# Recognizing a Clostridium PIN domain protein with a minibinder

A surface that mixes hydrocarbon with charge poses a double problem. A binder must cover the nonpolar side chains while leaving the polar groups beside them a partner or access to water. The site examined here, on a PIN domain-containing protein from Clostridium, was such a surface. All structures and binding effects below were computed, not measured, and may be mistaken.

Target sequence: MIYAIYKNKIYLANVRQSKVRLKTRVAELGFNELVDLAGNVHKDIFIKEVDMNDVDIIYEVEYRVLYRGNEYKCLKVAKETVDINYITIFTSDSDIANQCGFIKKEQFIFDKDVSLDEIDALIEIKKPILKFSHLKDQKIKIEQKNIRDYLSNIIE

Starting minibinder, 87 residues: QRLRFFFFVYRRDQGSFDFDKLFEYVEDYLKEDFGYDDEIIQYVLNRLRDKLEEYLEEKKEKDGEKFFFITPEVVDDLLFDIIFDPN

This is the structural model for those sequences.
Amino acid sequence: MIYAIYKNKIYLANVRQSKVRLKTRVAELGFNELVDLAGNVHKDIFIKEVDMNDVDIIYEVEYRVLYRGNEYKCLKVAKETVDINYITIFTSDSDIANQCGFIKKEQFIFDKDVSLDEIDALIEIKKPILKFSHLKDQKIKIEQKNIRDYLSNIIE
Amino acid sequence: QRLRFFFFVYRRDQGSFDFDKLFEYVEDYLKEDFGYDDEIIQYVLNRLRDKLEEYLEEKKEKDGEKFFFITPEVVDDLLFDIIFDPN
């Protein structure tokens, strides 16, 4: 997910050349509905296009999962993950996969579905991008007891 | 309206990528959630191919790998550009 901070508020963002499309689920002043390729108006998304120079920062969010003393790359982490109640972790290391009960999915990919209650922590990594890519990444550790509350508050 | 599945793509020996599995999912998604006909879907898939190739070439230069991992968020962003950008 890509986010931008604009006028002290966090928005979902879509980046096009030198423009940033701020996205919201609710109508706000200066945000407009879009029409798709088939001519349909989408009522669940509103867009404001702003100049890249008018945003305070643009960053991408990535996740890692701390599970049984190891940190793993993971598949989708989103608000709906609360209801799904698991995160899929993965590795390319066949020795770890065999020792830890991962399932081979592709030539170099082994995965495992781990329940939110089995996860020691979720690691949120905010990576500044584009003109902000010289800034350092910010990592936040979300302890197990806070994971569901964190997921429920993801901006989508 | 979000893709829930991740895709692994392979670089072929001639340098092109194999998107067959990903495009099968995207086609079904466009039919079910947007109600698009085959003509619009083919247009979207052709543009998606170009955008994904550009995306993966940039990642390849950093990592040098033959196998890439594409997130639903990347696909959603690229589809958003195609569906809501008439250019």

Each mutant was made from the best design so far, called the reference, and compared with it. All substitutions were in the binder.

## 1. R2K and D85E

The binder's loop residue R2 sat near the like charge of target R25, while D85, in the terminal loop, formed a salt bridge with target R16. With R2K and D85E, predicted affinity was essentially unchanged. K2 made no lasting contact, and E85 lay against R16 without the bridge. Relief of a repulsion may have offset the lost attraction, or neither mattered much.

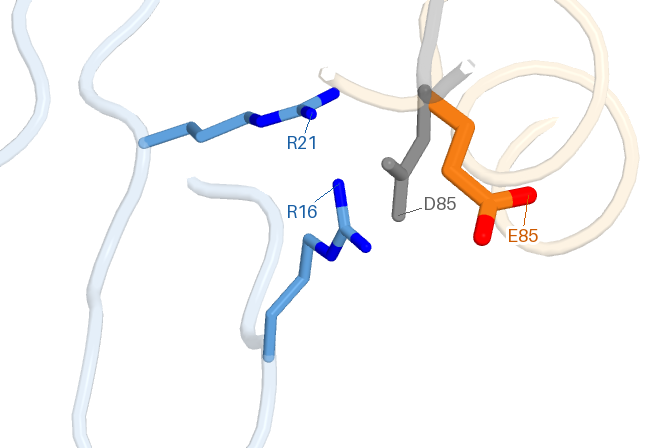
D85E near target R16 and R21, with the old side chain gray, the new one orange and target residues blue. In every panel, a dashed line is a polar contact in that particular model; only those that persist from model to model count as bonds in the text.

## 2. Y36F and E73Q

Binder Y36, in a loop, rested on target D36 and A38 and hydrogen-bonded to that aspartate; E73, in helix 3, touched target M1. The calculation was indifferent to Y36F with E73Q. Both new residues kept the packing and only the hydrogen bond disappeared, suggesting that the tyrosine's hydroxyl was dispensable.

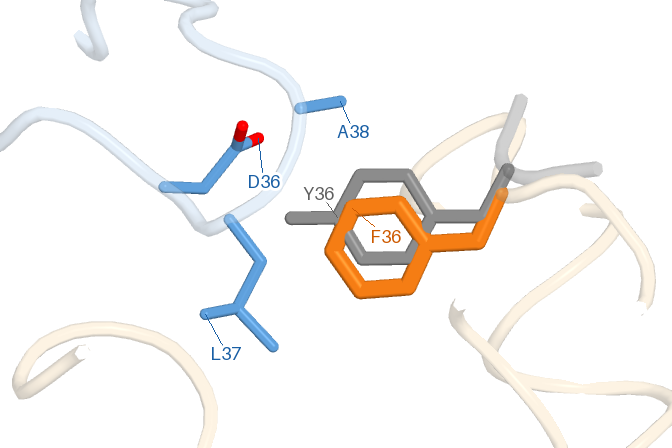
Y36F beside target D36, L37 and A38.

## 3. F7Y, V9I and R11K

These substitutions fell in and just before strand 1, where none of the original residues touched the target consistently. Predicted affinity stayed about level. Y7 reached target L75, I9 met target I109 and K11 grazed target E106, yet the added contact brought no evident benefit.

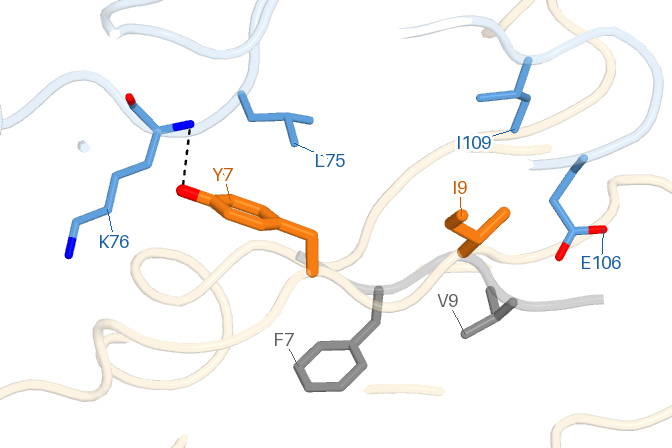
F7Y and V9I with target L75, K76, E106 and I109.

## 4. F80N and I82L

In helix 3, binder F80 nestled among target N14, R21, K23, L34 and I47, whereas I82 only brushed target L37. The calculation disfavored F80N with I82L. N80 retained just a faint contact with R21, and L82 had no stable partner. Loss of the ring was the likelier cause, since asparagine is too small and polar to cover the same hydrocarbon, which includes the stems of arginine and lysine.

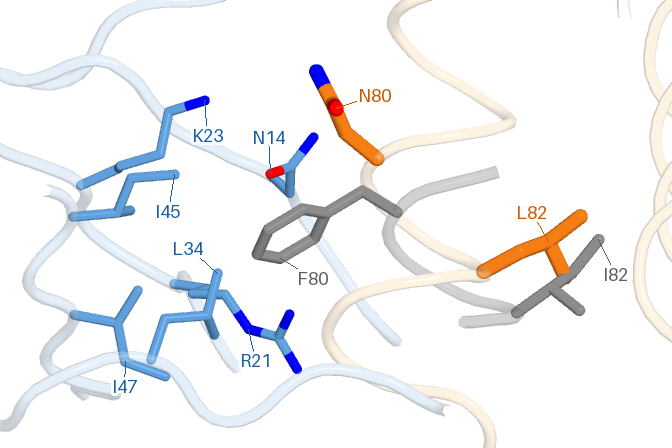
F80N and I82L with target N14, R21, K23, L34, I45 and I47.

## 5. K21Y and F80S

K21Y replaced a helix 1 lysine paired with target E106, and F80S replaced the ring lying between target N14, R21, K23, L34 and I47. Predicted affinity was lower. Neither new residue held a contact, and the binder shifted on the target. This again suggested that position 80 needed bulk, although the lost salt bridge could have contributed.

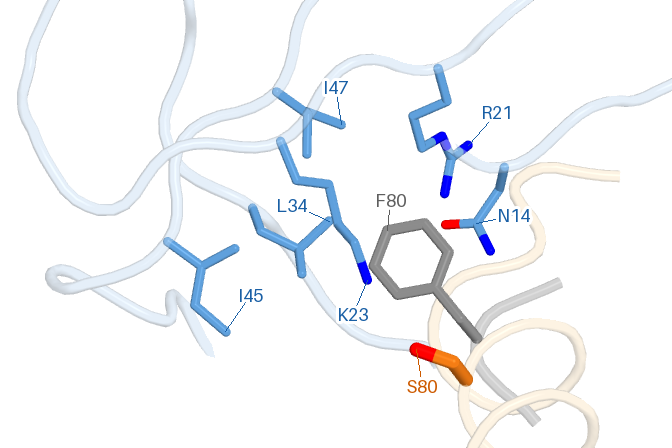
F80S amid target N14, R21, K23, L34, I45 and I47.

## 6. R2V, D77H and F84Y

Binder R2 lay near target R25, and D77, in helix 3, skimmed target I2, A13 and N14. Farther along, F84 fitted against target L34, V35, D36 and H42, its backbone bonded to target R21. The triple mutant was disfavored by the calculation.

V2 made no steady contact, and H77 gained hydrogen bonds to N14. Y84 kept its backbone bond and lay against R21 and L34, but left V35, D36 and H42. The added hydroxyl may have fitted poorly, outweighing any gain at position 77.

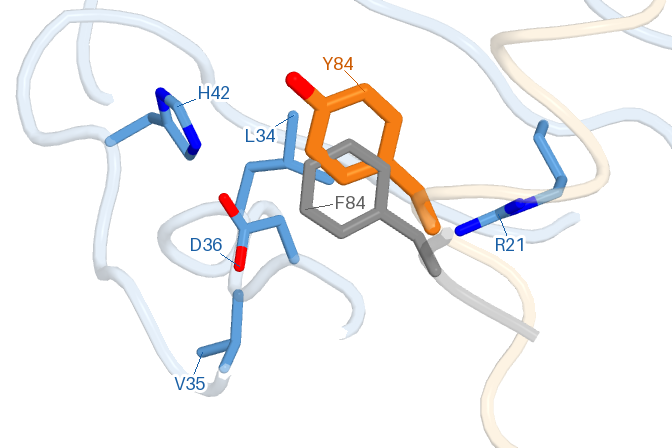
F84Y with target R21, L34, V35, D36 and H42.

## 7. D33Y, Y36F and D81N

The binder's loop residue D33 had no regular partner, Y36 lay on target D36 and A38 with a hydrogen bond to the former, and D81, in helix 3, hydrogen-bonded to target N14. The calculation favored D33Y, Y36F and D81N together, and this mutant became the reference.

N81 kept the bond to N14 and added one to the backbone of target V15, plausibly because an amide can donate hydrogen bonds where a carboxylate cannot. F36 extended to target L37, while Y33 stayed out of contact. Since Y36F had appeared in the neutral mutant 2, D81N was an attractive explanation, though it was not isolated.

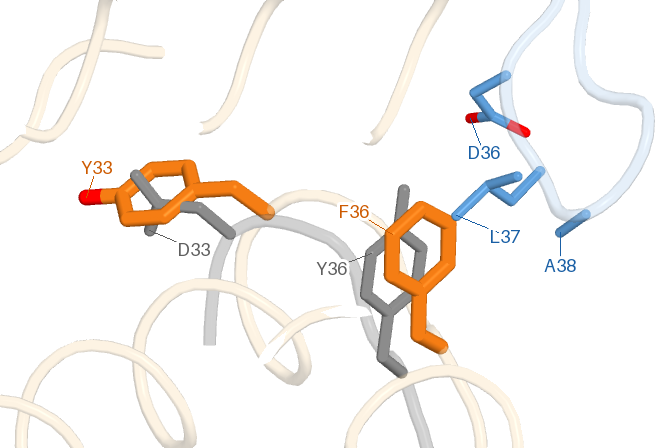
Y36F and D33Y with target D36, L37 and A38.

## 8. R2V, F69W and F84Q

In this reference, binder R2 paired with target E156, and F69, in strand 2, covered target L75, F90 and I109. F84 still met target L34, V35, D36 and H42. The three substitutions lowered predicted affinity sharply.

The binder moved, and V2 settled against target K76. Of the former packing partners, W69 kept only F90 and Q84 only L34, though Q84 also leaned on target R21. Disturbing two separate aromatic contacts at once probably unseated the binder.

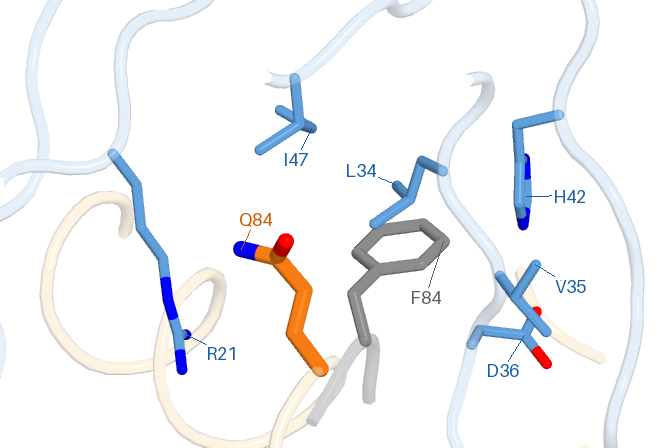
F84Q near target R21, L34, V35, D36, H42 and I47.

## 9. F80Y and F84Y

Each substitution added a hydroxyl to a helix 3 ring: F80, which touched target N14, R21, K23, L34 and I47, and F84, which touched target L34, V35, D36 and H42. The calculation strongly disfavored the pair. Y80 held only N14 and K23, and Y84 lost V35. These sites apparently offered too little room, or no partner to repay the hydroxyls for leaving water.

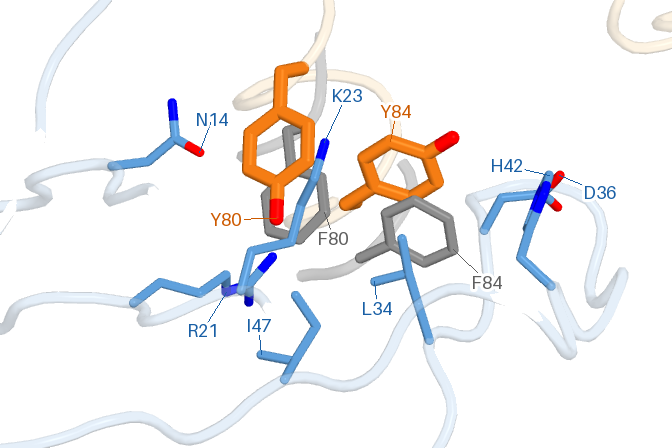
F84Y and F80Y with target N14, R21, K23, L34, D36, H42 and I47.

## 10. D77T and D85E

Binder D77 now hydrogen-bonded to target N14, and D85 formed its salt bridge with target R16. Predicted affinity fell with D77T and D85E. E85 preserved the bridge, but the short, branched T77 scarcely reached N14. As D85E had been tolerated in mutant 1, position 77 was the more probable source of the loss.

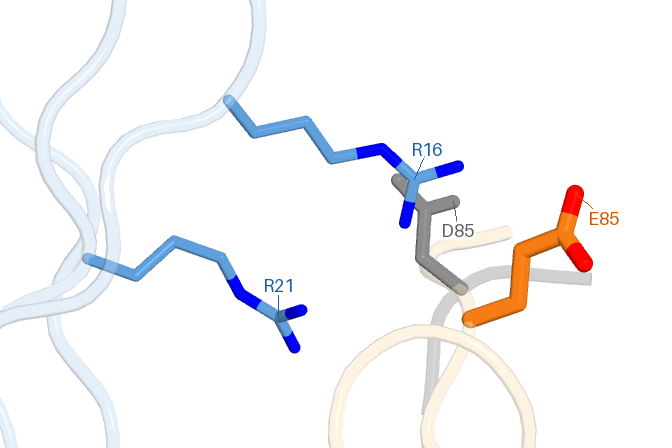
D85E beside target R16 and R21.

## 11. F34L and F84Y

Binder F34, in a loop, and F84 both leaned on target H42, with F84 also covering target L34, V35 and D36. Together, F34L and F84Y gave lower predicted affinity. The new leucine only grazed target N40 and H42, and Y84 left H42 altogether. Uncovering this histidine, a natural partner for aromatic rings, may have been the cost.

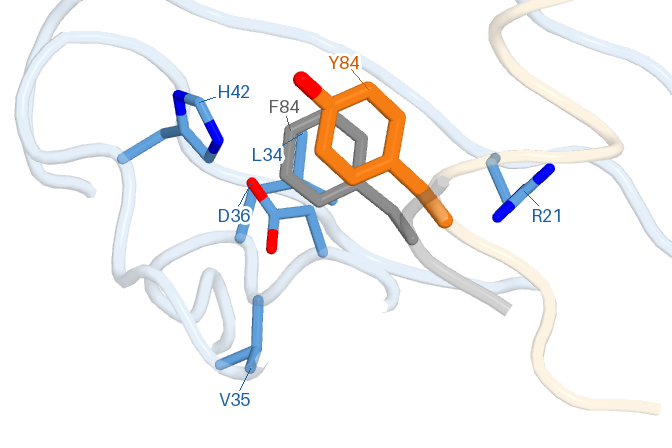
F84Y among target R21, L34, V35, D36 and H42.

## 12. F7Y and P86N

By this stage, binder F7 touched target L75, and P86, in the terminal loop, touched target L37. Predicted affinity was higher with F7Y and P86N, and both were carried forward in a new reference.

Y7 stayed on L75, and N86 had no lasting contact. Their neighbors gained, however: binder F6 reached target T88, the backbone of binder D85 bonded to target R16, and binder N87 met target L34. Removing proline's ring constraint may have let the tail settle, a reading consistent with F7Y's presence in the neutral mutant 3.

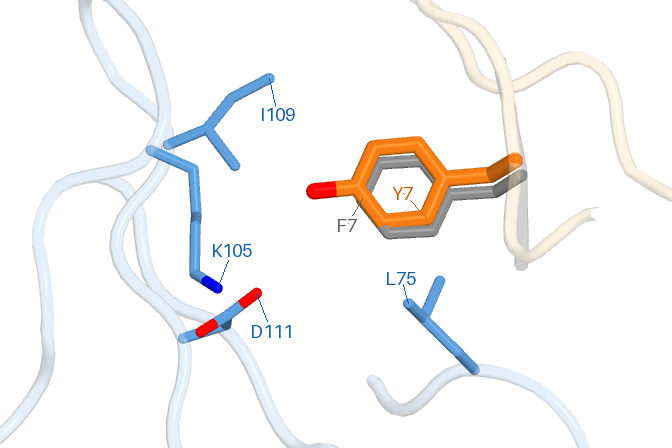
F7Y with target L75, K105, I109 and D111.

## 13. F67S and I82E

Binder F67, in strand 2, lay across target F108 and I109, while I82 was at the fringe of target L37. This mutant was heavily disfavored by the calculation. S67 made only glancing contact with target Q107 and F108, and E82 remained marginal to L37. Serine could not replace a broad nonpolar face, which probably explained much of the loss, although the new charge at 82 might also have hurt.

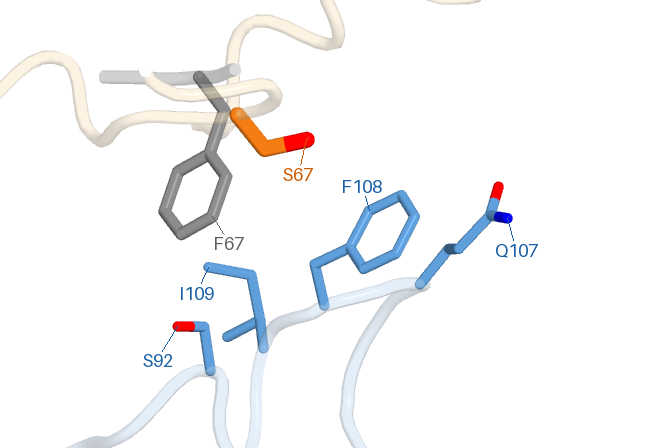
F67S near target S92, Q107, F108 and I109.

## 14. K66S and D77E

The binder's loop residue K66 had no consistent contact, and D77 hydrogen-bonded to target N14. K66S with D77E made no appreciable difference to predicted affinity, so the reference stood. S66 stayed clear of the target and E77 kept the bond, suggesting that either length of acidic side chain could serve there.

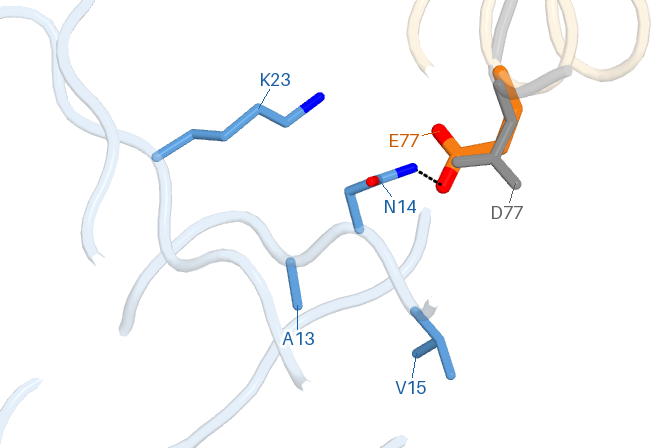
D77E with target A13, N14, V15 and K23.

## 15. V9I and N81D

Binder V9 now touched target E106 and I109, and N81 hydrogen-bonded to target N14. The calculation disfavored V9I combined with the reversion N81D. I9 kept the same partners. D81 retained its bond and even gained a salt bridge to target R21, but binder D77 lost its bond to N14. Two nearby carboxylates may have competed around that asparagine. With V9I tolerated in mutant 3, the result supported an amide at 81.

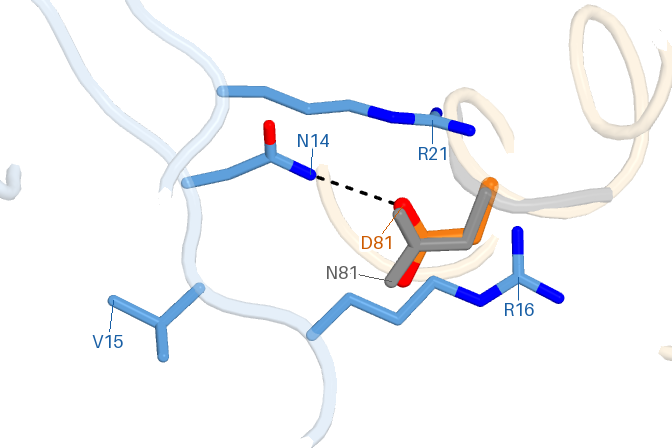
N81D beside target N14, V15, R16 and R21.

## 16. Y25I and E53N

Neither Y25, in helix 1, nor E53, in helix 2, had steady contact with the target. Predicted affinity rose with Y25I and E53N, making this mutant the reference. The new residues also stayed off the interface, while binder F6 gained target K76 and F90, and binder K66 reached target F108. An adjustment within the binder's fold was possible, but direct contacts did not explain the gain.

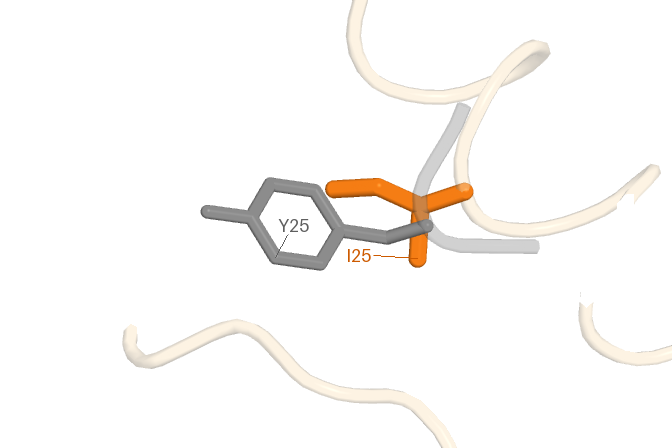
Y25I, with no target residue close enough to be drawn.

## 17. F36W and D77N

Binder F36 spanned target D36, L37 and A38, and D77 bonded to target N14. Much lower predicted affinity followed F36W and D77N. W36 kept the same partners, but binder I40 lost target A38, and N77 was left barely in reach of N14. The larger ring may have crowded its neighbor while the amide failed to replace the acid; their shares could not be separated.

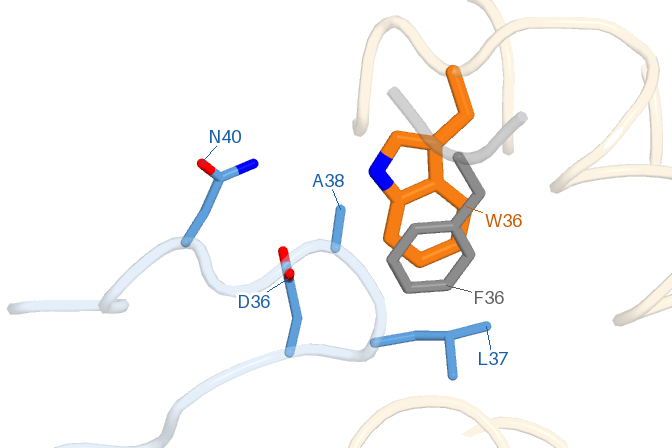
F36W with target D36, L37, A38 and N40.

## 18. F34Y, E73F and N87I

Binder F34 rested on target D36 and H42, and E73 brushed target M1. The terminal N87 touched target L34 and V35, hydrogen-bonding to the latter's backbone. The calculation disfavored the three substitutions by a wide margin.

Y34 kept its partners and F73 lay against target M1 and A78, but I87 lost V35, having no side-chain group able to hydrogen-bond. Binder F6 also came away from target L75, K76 and T88. These losses apparently outweighed the added hydrophobic contact.

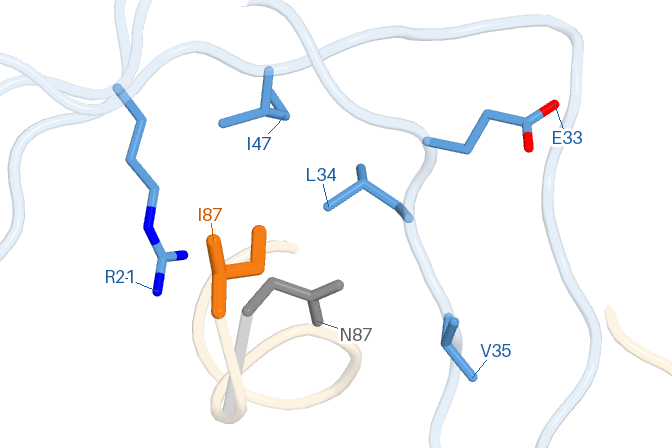
N87I near target R21, E33, L34, V35 and I47.

## The resulting design and its site

The best design was mutant 16, which carried F7Y, Y25I, D33Y, Y36F, E53N, D81N and P86N. The calculation favored it greatly over the start and modelled its interface with confidence.

Final sequence: QRLRFFYFVYRRDQGSFDFDKLFEIVEDYLKEYFGFDDEIIQYVLNRLRDKLNEYLEEKKEKDGEKFFFITPEVVDDLLFNIIFDNN

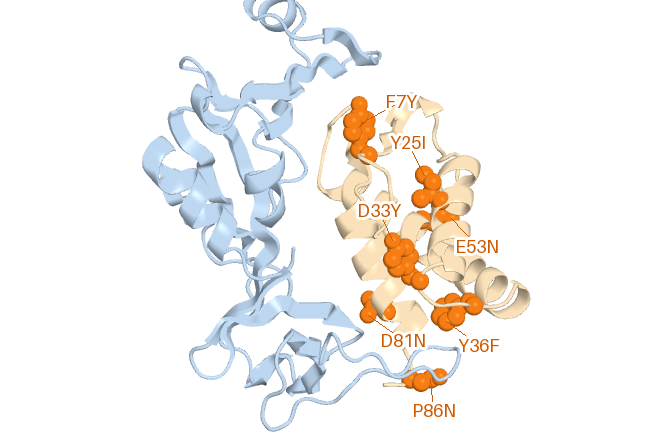
The whole final complex, with the target pale blue, the binder pale orange and side chains differing from the start as orange spheres.

Because substitutions came in groups, the preferences at single positions remained inferences. The predictions favored aromatic cover of two regions. In one, binder F6, Y7, F67 and F69 covered the patch formed by target L75, F90, F108 and I109. In the other, binder F80 and F84 lay around target L34, while binder F34 and F36 covered target H42 and the loop from D36 to A38.

Around these rings, the predictions favored specific polar groups: an acid at binder 77 and an amide at 81 facing target N14, an acid at 85 near target R16, and asparagine at 87 to meet the backbone of target V35, preceded by asparagine rather than proline at 86.

The changes to avoid were those seen in disfavored mutants: small or polar replacements at binder 67, 80 and 84, tyrosine at 80 or 84, leucine or tyrosine at 34, and tryptophan at 36 or 69. Above all, the predictions favored closely fitted phenylalanines, and an added salt bridge or a larger ring was no guarantee of higher predicted affinity.